Engineer: This site poses a mixed problem. The target's helices offer greasy patches, but acids and bases sit among them, so a binder has to bury nonpolar side chains and still answer the charges. The target is FlgN, a bacterial protein that acts as a chaperone in building the flagellum.

Target sequence: MLPVTANRKNGKLDNLAEEILRERAVVLSRAGFAVSDILDSTTRLEKEIEKKLHLLKTLNGTDIDKLSQGENAICAEINVLIEKFNAACEKAQLKYYYLIVTREAMGLYKHEYVQEIYQIPQKKKKVQL

The binder is a 63-residue miniprotein whose long first helix supplies most of the interface, with a second helix behind it.

Starting binder sequence: EEEEEEEEEEEEEKEELKKELRKISIILFNFLDLAELAGLEELAEELEEMMQEVRDFVEKYLN

Predicted structure:
């Protein structure tokens, strides 16, 4: 391929290079949005879990014997939310791995900043009375 | 009563705006990464400046 002069700004190669850059940025952004959306769901689930834990603490302070079945129901609800939270953490890890593979396919091998942006929380243990 | 409801709406608006700005930051970061890989130094500098402006806005007005 012959070299091109300094005035090749609007050539077919410039437009193609720009389109490839844009298409790669779109692919990476979609992959990143997938991780970010799952992390947002983990945050929402975490807030829900904390609200129900607070409710459980309040019920224990009022009448433990009368509310034992109610406390078990709340614990069951919390544990369903923990299951969902842990599943979301696993899904986030898989989507993050896909993001890393996609980045490496494009020649991007330094992932320190990506690791800082996408911090996946630790899984939670179920609640027992 | 009415003041408490307005505060809650303001916090929801801030959180929504933070989410949208995070998406913009993701896009800018991906362009920066690709620009650096391609050796497009002037573009990379511009993208770094845009990312800093987003961070400054979030810190000053939303945090």
């Amino acid at each position: 391929m012959l070299p091109v002069t300094a005035n090749r700004k609007n050539g077919k190669l410039d437009n193609l290079a720009e389109e490839i850059l844009r298409e790669r940025a779109v692919v990476l952004s979609r992959a990143g949005f997938a991780v970010s959306d799952i992390l947002d769901s983990t945050t929402r689930l975490e807030k829900e879990i904390e609200k129900k834990l607070h409710l459980l603490k309040t019920l224990n302070g009022t009448d433990i014997d009368k509310l034992s079945q109610g406390e078990n129901a709340i614990c069951a609800e919390i544990n369903v939310l923990i299951e969902k939270f842990n599943a979301a953490c696993e899904k986030a890890q898989l989507k993050y791995y896909y993001l890393i593979v996609t980045r490496e396919a494009m020649g991007l091998y330094k992932h320190e900043y990506v690791q800082e942006i996408y911090q996946i929380p630790q899984k939670k243990k179920k609640v027992q009375l | 009563e009415e003041e408490e409801e307005e505060e809650e709406e303001e916090e929801e608006e801030k959180e929504e705006l933070k989410k949208e700005l995070r998406k913009i930051s993701i896009i800018l970061f991906n362009f920066l990464d690709l620009a650096e890989l391609a050796g497009l130094e002037e573009l990379a500098e511009e993208l770094e400046e845009m990312m800093q402006e987003v961070r400054d806005f979030v810190e000053k007005y939303l945090n």

Analyst: No laboratory measurements stand behind what follows: the structures and the effects on binding are all computed. At the start, the binder's I26 and I27 cover the target's F33, its R22 pairs with the target's D40, and its D33 pairs with the target's R103.

Engineer: The first variant combines N30S and R55K. What do the old residues do?

Analyst: N30, mid-helix 1, touches the target's L28 and hydrogen-bonds to its S29; R55, on helix 2, has no steady contact. With both changes the modelled interaction gets stronger, so S30 and K55 carry forward. S30 keeps N30's contacts and adds the target's A25, while K23 gains a salt bridge to the target's D37. Perhaps the smaller side chain fits better here, though the pair isn't separated.

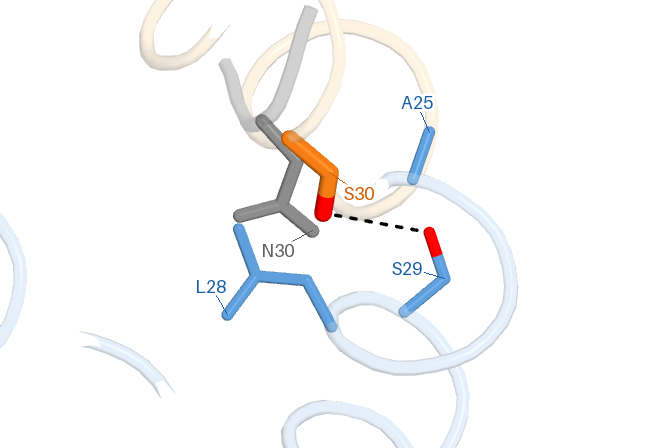
N30S in close-up, with the old side chain gray, the new one orange and the target's A25, L28 and S29 blue. These views use one predicted model apiece and draw its polar contacts as dashes; some don't hold up in repeat predictions, and the text doesn't count them.

Engineer: Next, S30A with L34V. S30 now has the contacts you describe, and L34 lies against the target's L21, R24, A25 and L28.

Analyst: Compared with the running best, the modelled interaction gets weaker, so neither change is kept. A30 loses the hydrogen bond and touches only the target's S29; V34 no longer reaches L28. Less nonpolar contact may explain the drop, but the two changes can't be told apart.

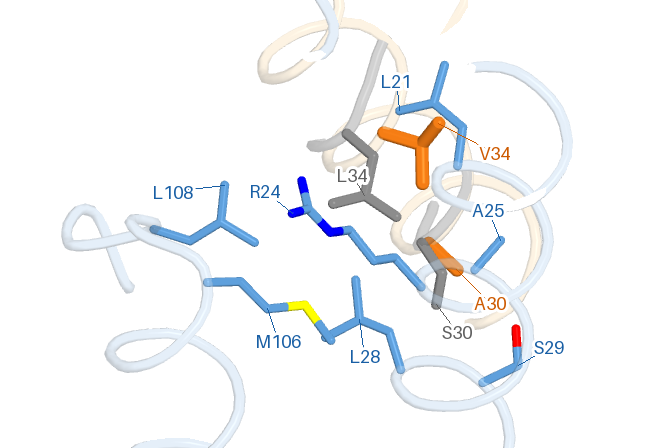
S30A and L34V beside target residues including L21, A25, L28 and S29.

Engineer: What about K23R and F29L? K23 covers the target's F33 and pairs with its D37; F29 sits on the target's Y113 and V114.

Analyst: This variant is modelled as a weaker interaction too, and the running best stands. The binder shifts: R23 keeps F33 but loses D37, and L29 meets I117 instead of Y113 and V114. Arginine is still positive, so charge alone doesn't account for the result.

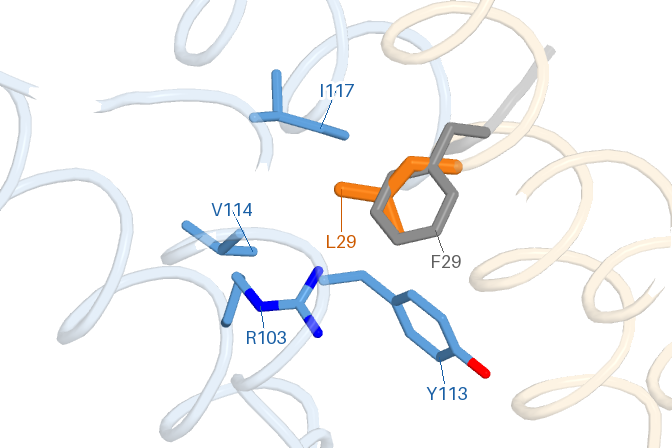
F29L beside the target's R103, Y113, V114 and I117.

Engineer: Now R22H with L37F. R22 forms the salt bridge to the target's D40, and L37, near the end of helix 1, rests on its L108.

Analyst: The modelled interaction gets much weaker, and both changes are dropped. The predicted complex is too uncertain to read new contacts from. Histidine is mostly uncharged at neutral pH, so a poorer partner for D40 is one plausible cause; the bulkier F37 is another.

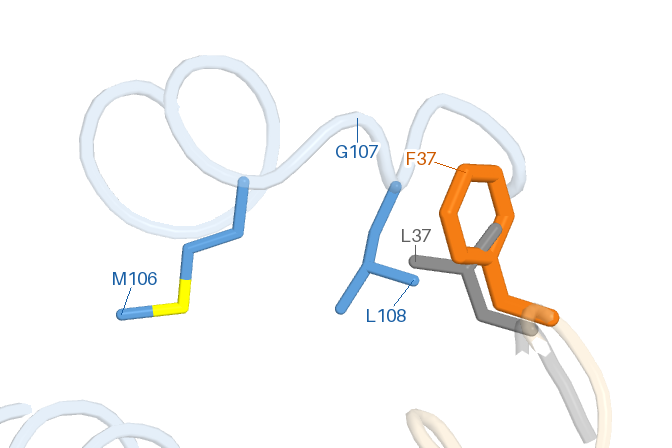
L37F beside the target's M106, G107 and L108.

Engineer: Another variant puts tryptophan at the same spot, L37W, along with D33Q. D33 pairs with the target's R103 and touches L108.

Analyst: Again the modelled interaction is far weaker than in the running best, which stays. No binding arrangement is predicted with confidence. Glutamine carries no charge to offer R103, which may contribute, but W37 changes at the same time.

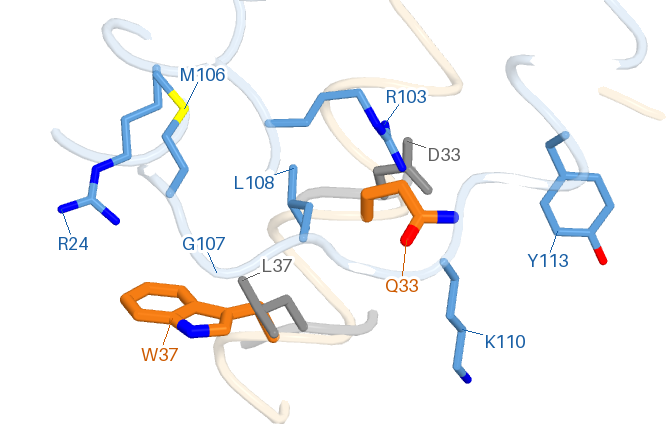
D33Q and L37W beside target residues including R103, M106 and L108.

Engineer: S30N restores the starting asparagine, and L37K comes with it. S30 touches the target's A25 and L28 and bonds to S29; L37 still lies on L108.

Analyst: Much weaker, by the model, so S30 and L37 remain. The placement is again unreliable. The starting design tolerates N30, so suspicion leans towards a charged lysine against nonpolar L108, without proof.

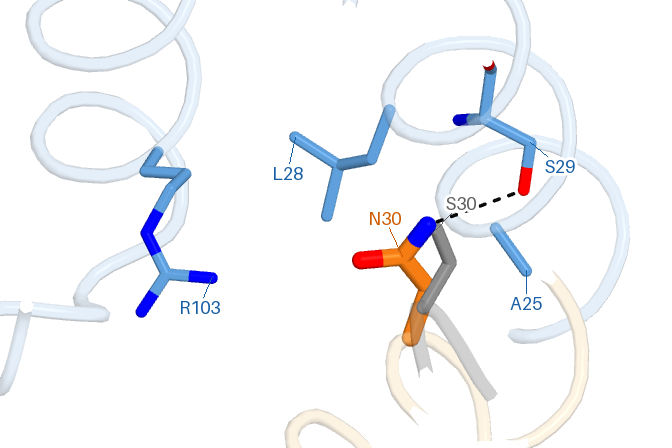
S30N beside the target's A25, L28, S29 and R103.

Engineer: R22V and K23Y change neighbours that face the target's D40 and D37, and K23 also covers F33.

Analyst: The modelled interaction weakens greatly, and neither change is carried on. The model can't settle on a complex. Both replacements remove a positive charge facing an acid, a likely reason for the loss.

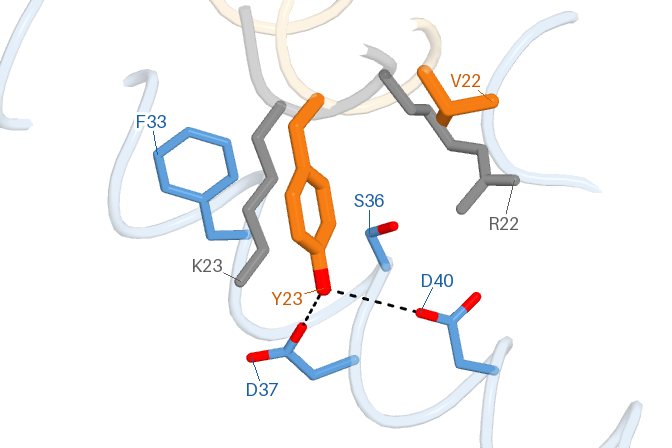
R22V and K23Y beside the target's F33, S36, D37 and D40.

Engineer: K19S and S30G come next. K19 lies near the target's R44, like charge to like charge, and S30 has its usual contacts.

Analyst: The running best holds, because the modelled interaction gets much weaker. Neither new residue makes a steady contact, the binder shifts, and K23 loses both F33 and D37. L32 and L37 find some new neighbours, which doesn't make up for it. Glycine has no side chain to offer and tends to loosen a helix, so it may be to blame.

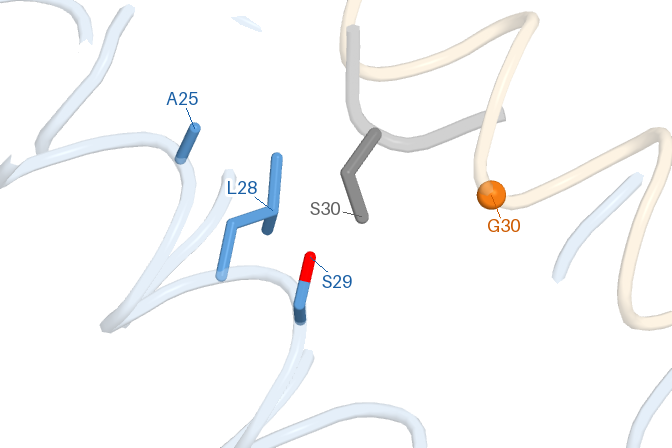
S30G beside the target's A25, L28 and S29.

Engineer: L34V returns, this time with E7G. E7 touches nothing steadily, while L34 reaches the target's L21, R24, A25 and L28.

Analyst: A weaker modelled interaction results, so both old residues stay. V34 gives up L28, and F31 loses the target's L21, though the binder's A38 picks it up. The shorter side chain may matter, but glycine in helix 1 could also cost stability.

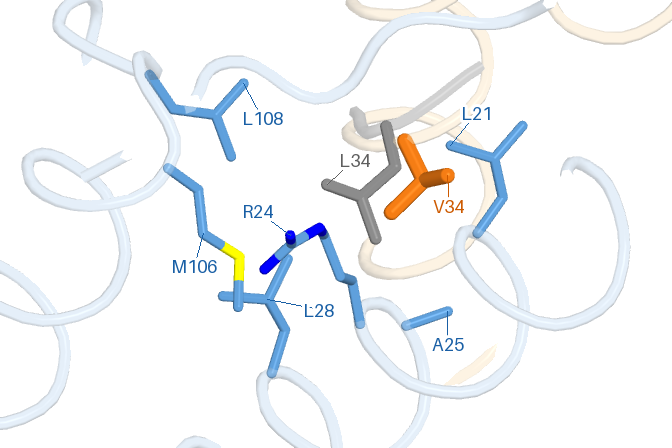
L34V beside target residues including L21, R24, A25 and L28.

Engineer: And L34V with L40M? L40 is in the loop between the helices, only loosely near the target's R8 and L21.

Analyst: Here the modelled interaction gets much weaker, and the running best is unchanged. V34 again misses L28, M40 stays only loosely near L21, and K23 loses its salt bridge to D37. That loss fits the direction, but the contacts don't explain why the drop is so large.

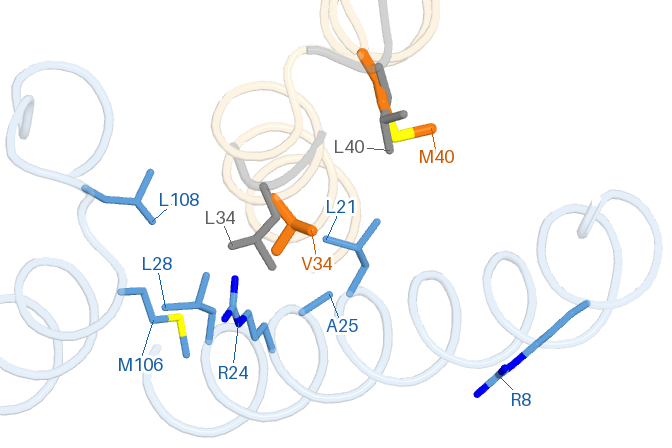
L34V and L40M beside target residues including R8, L21, A25 and L28.

Engineer: K23E and I27L both concern the target's F33, which K23 and I27 cover; K23 also pairs with D37.

Analyst: Much weaker in the predictions, so K23 and I27 are retained. No trustworthy contacts remain to describe. A glutamate facing D37 sets acid against acid, which probably hurts; what I27L adds is unknown.

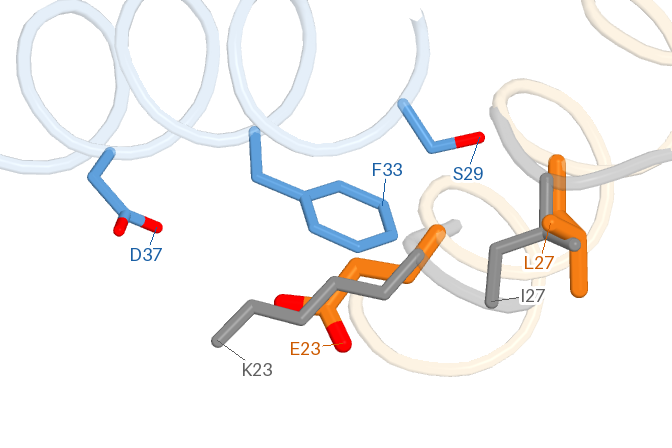
K23E and I27L beside the target's S29, F33 and D37.

Engineer: The next variant has four changes: F29L, F31Y, L34V and L37Q. F29 touches the target's Y113 and V114, F31 its L21, R22 and A25, L34 its L21, R24, A25 and L28, and L37 its L108.

Analyst: The modelled interaction gets stronger than in the running best, so all four carry forward. L29 now touches Y113, V114 and I117. Q37 stays on L108 and adds hydrogen bonds to R24 and to the backbone of M106. Y31 and V34 touch less than before, and K23 loses D37, but R22 gains hydrogen bonds to S36. Q37's polar side chain plausibly helps, though the four aren't separated.

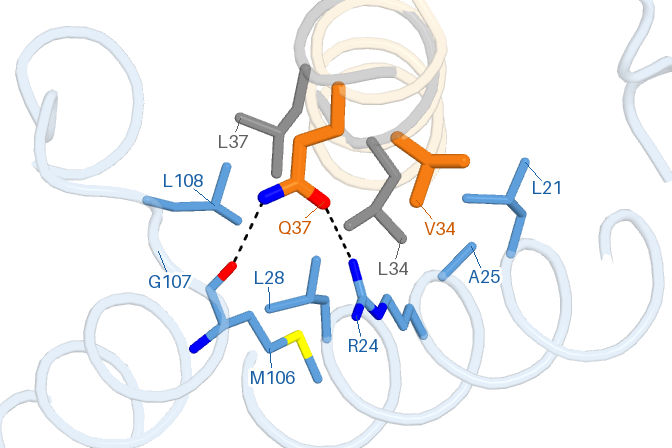
L34V and L37Q beside target residues including L21, R24, M106 and L108.

Engineer: From this new running best, S25Y and L40Y. S25 touches the target's I117, and L40 is loosely near its A6.

Analyst: The modelled interaction gets much weaker, and neither tyrosine is kept. Y25 still touches I117, and Y40 now rests on A6 and L21. But E15 loses the target's K47, and R22 loses part of its hold on S36. Added bulk may disturb the neighbours, so more contact at one spot is no guarantee.

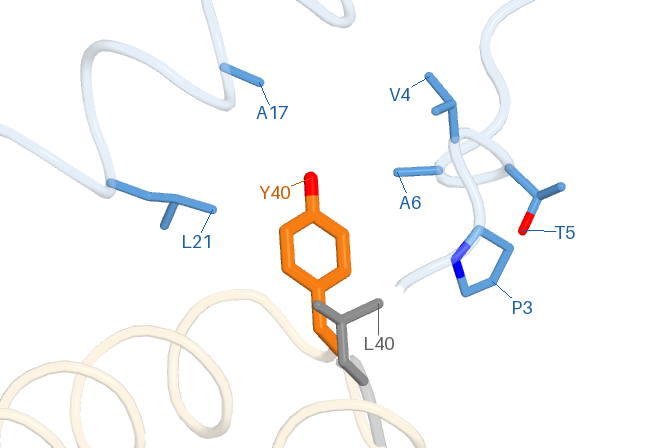
L40Y beside target residues including A6, A17 and L21.

Engineer: I26Y and V34W also bring in aromatics. I26 covers the target's G32, F33 and Y118; V34 touches L21, R24 and A25.

Analyst: Large losses again: the modelled interaction is far weaker, and the running best stays. The predicted placement can't be trusted. Both side chains are much larger than those they replace, so crowding is a reasonable guess.

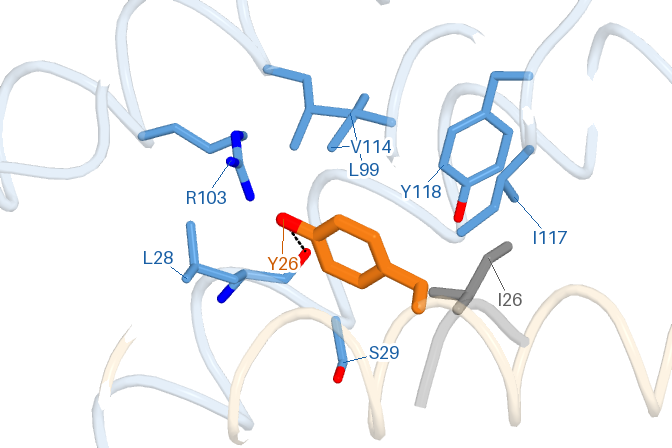
I26Y beside target residues including S29, R103, I117 and Y118.

Engineer: L29P and K55E? L29 rests on the target's Y113, V114 and I117, and K55 forms a salt bridge to its E116.

Analyst: The pair makes the modelled interaction much weaker, so L29 and K55 stay. No dependable complex emerges. Proline disrupts helices, and E55 would face E116 with like charge; either could be responsible.

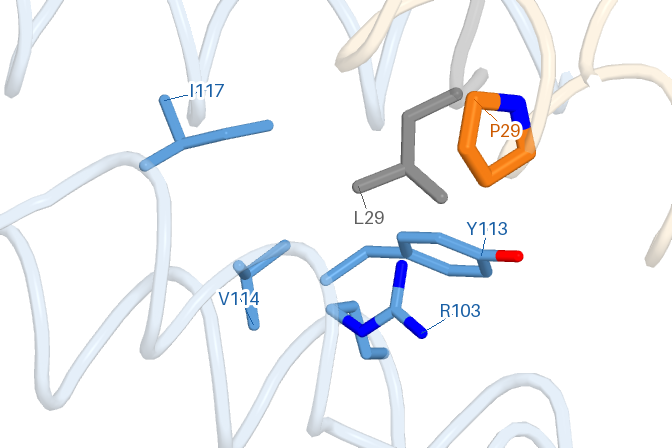
L29P beside the target's R103, Y113, V114 and I117.

Engineer: Four more together: E11D, L29F, Q37Y and L47P. E11 is loosely near the target's K47, L29 has the contacts just named, Q37 bonds to R24 and M106 and touches L108, and L47, on helix 2, makes no steady contact.

Analyst: None is adopted, as the modelled interaction gets much weaker and the complex becomes uncertain. Proline inside helix 2 is a likely culprit, and Y37 lacks glutamine's amide, but the changes aren't isolated.

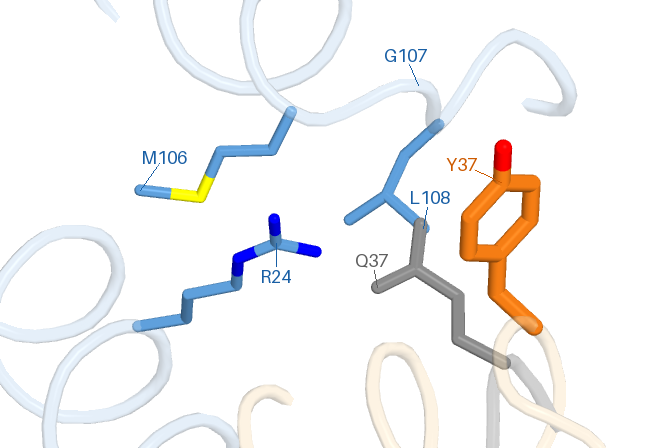
Q37Y beside the target's R24, M106, G107 and L108.

Engineer: K19S and S30A, each seen before with another partner, now come together. K19 lies against the target's D40; S30 touches A25 and hydrogen-bonds to S29.

Analyst: The modelled interaction gets stronger, and both changes join the running best. S19 hydrogen-bonds to D40, while A30 keeps A25 but gives up its bonds to S29. Elsewhere E8 gains a salt bridge to the target's K51, and I26 reaches S29. Small side chains seem to suit this background, though neither change is tested alone.

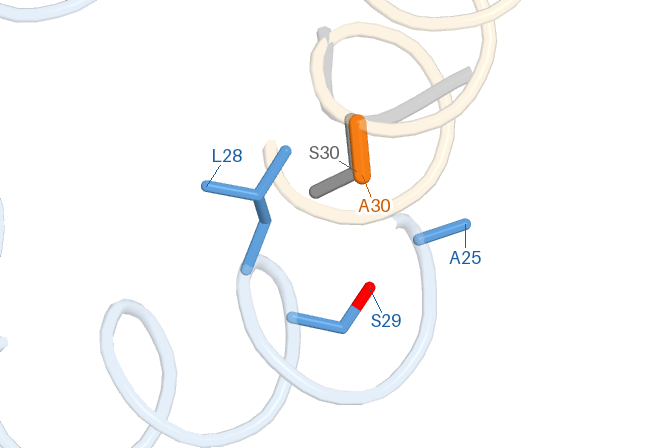
S30A beside the target's A25, L28 and S29.

Engineer: R22K keeps the positive charge, and A38Q accompanies it. R22 bonds to the target's S36, pairs with D40 and touches L39 and I117; A38 is barely near L21.

Analyst: The modelled interaction gets much weaker, so R22 and A38 remain. K22 keeps only I117, while Q38 has just loose contacts. Positive charge alone seems not to replace arginine's larger, more versatile group, though A38Q may share the blame.

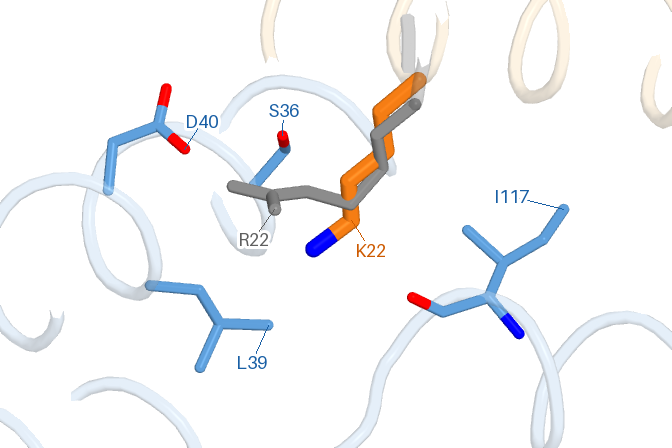
R22K beside the target's S36, L39, D40 and I117.

Engineer: Finally, E8T, E11P, A30N and E48R. E8 pairs with the target's K51, E11 is loosely near K47, A30 touches A25, and E48 hydrogen-bonds to Y113.

Analyst: This variant, too, has a much weaker modelled interaction, and the running best is unchanged. N30 bonds to S29, but T8, P11 and R48 make no steady contact. Losing the acid facing K51 and putting proline in helix 1 are both plausible causes.

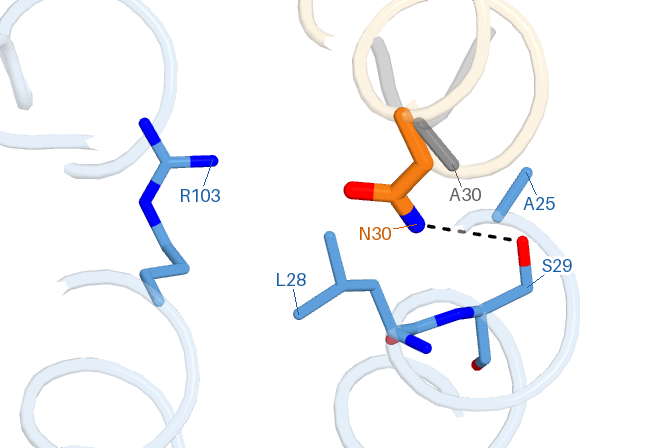
A30N beside the target's A25, L28, S29 and R103.

Engineer: Which design finishes best?

Analyst: The one carrying K19S, F29L, N30A, F31Y, L34V, L37Q and R55K. Its modelled interaction is much stronger than the start's.

Final binder sequence: EEEEEEEEEEEEEKEELKSELRKISIILLAYLDVAEQAGLEELAEELEEMMQEVKDFVEKYLN

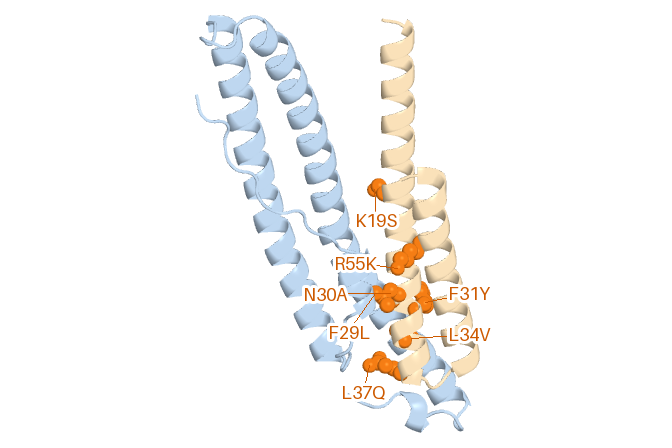
The whole final complex, with the target pale blue, the binder pale orange and the side chains that differ from the start as orange spheres.

Engineer: What does this target want from a binder?

Analyst: The predictions favor a first helix that alternates grease with well-placed charge. Position 22 wants arginine for the target's S36 and D40; histidine, valine and lysine all appear in much weaker variants. Position 23 favors lysine near F33 and D37, although its salt bridge to D37 isn't always present in a stronger design. An acid at 33 suits R103, and one at 8 suits K51.

Isoleucines at 26 and 27 cover F33, and leucine at 29 suits Y113, V114 and I117. Position 30 favors something small: serine, then alanine, but not glycine. At 37, glutamine can satisfy R24 and M106 while resting on L108; phenylalanine, tryptophan, tyrosine and lysine all come with large losses. Valine at 34 is less settled, since it appears in both weaker and stronger variants.

On helix 2, E48 and M51 meet Y113, and a base at 55 suits E116. What to avoid is proline within the helices, acid facing acid, and large aromatics at tight positions such as 26 and 34. Most changes are modelled in combination, so these are leanings, not isolated effects.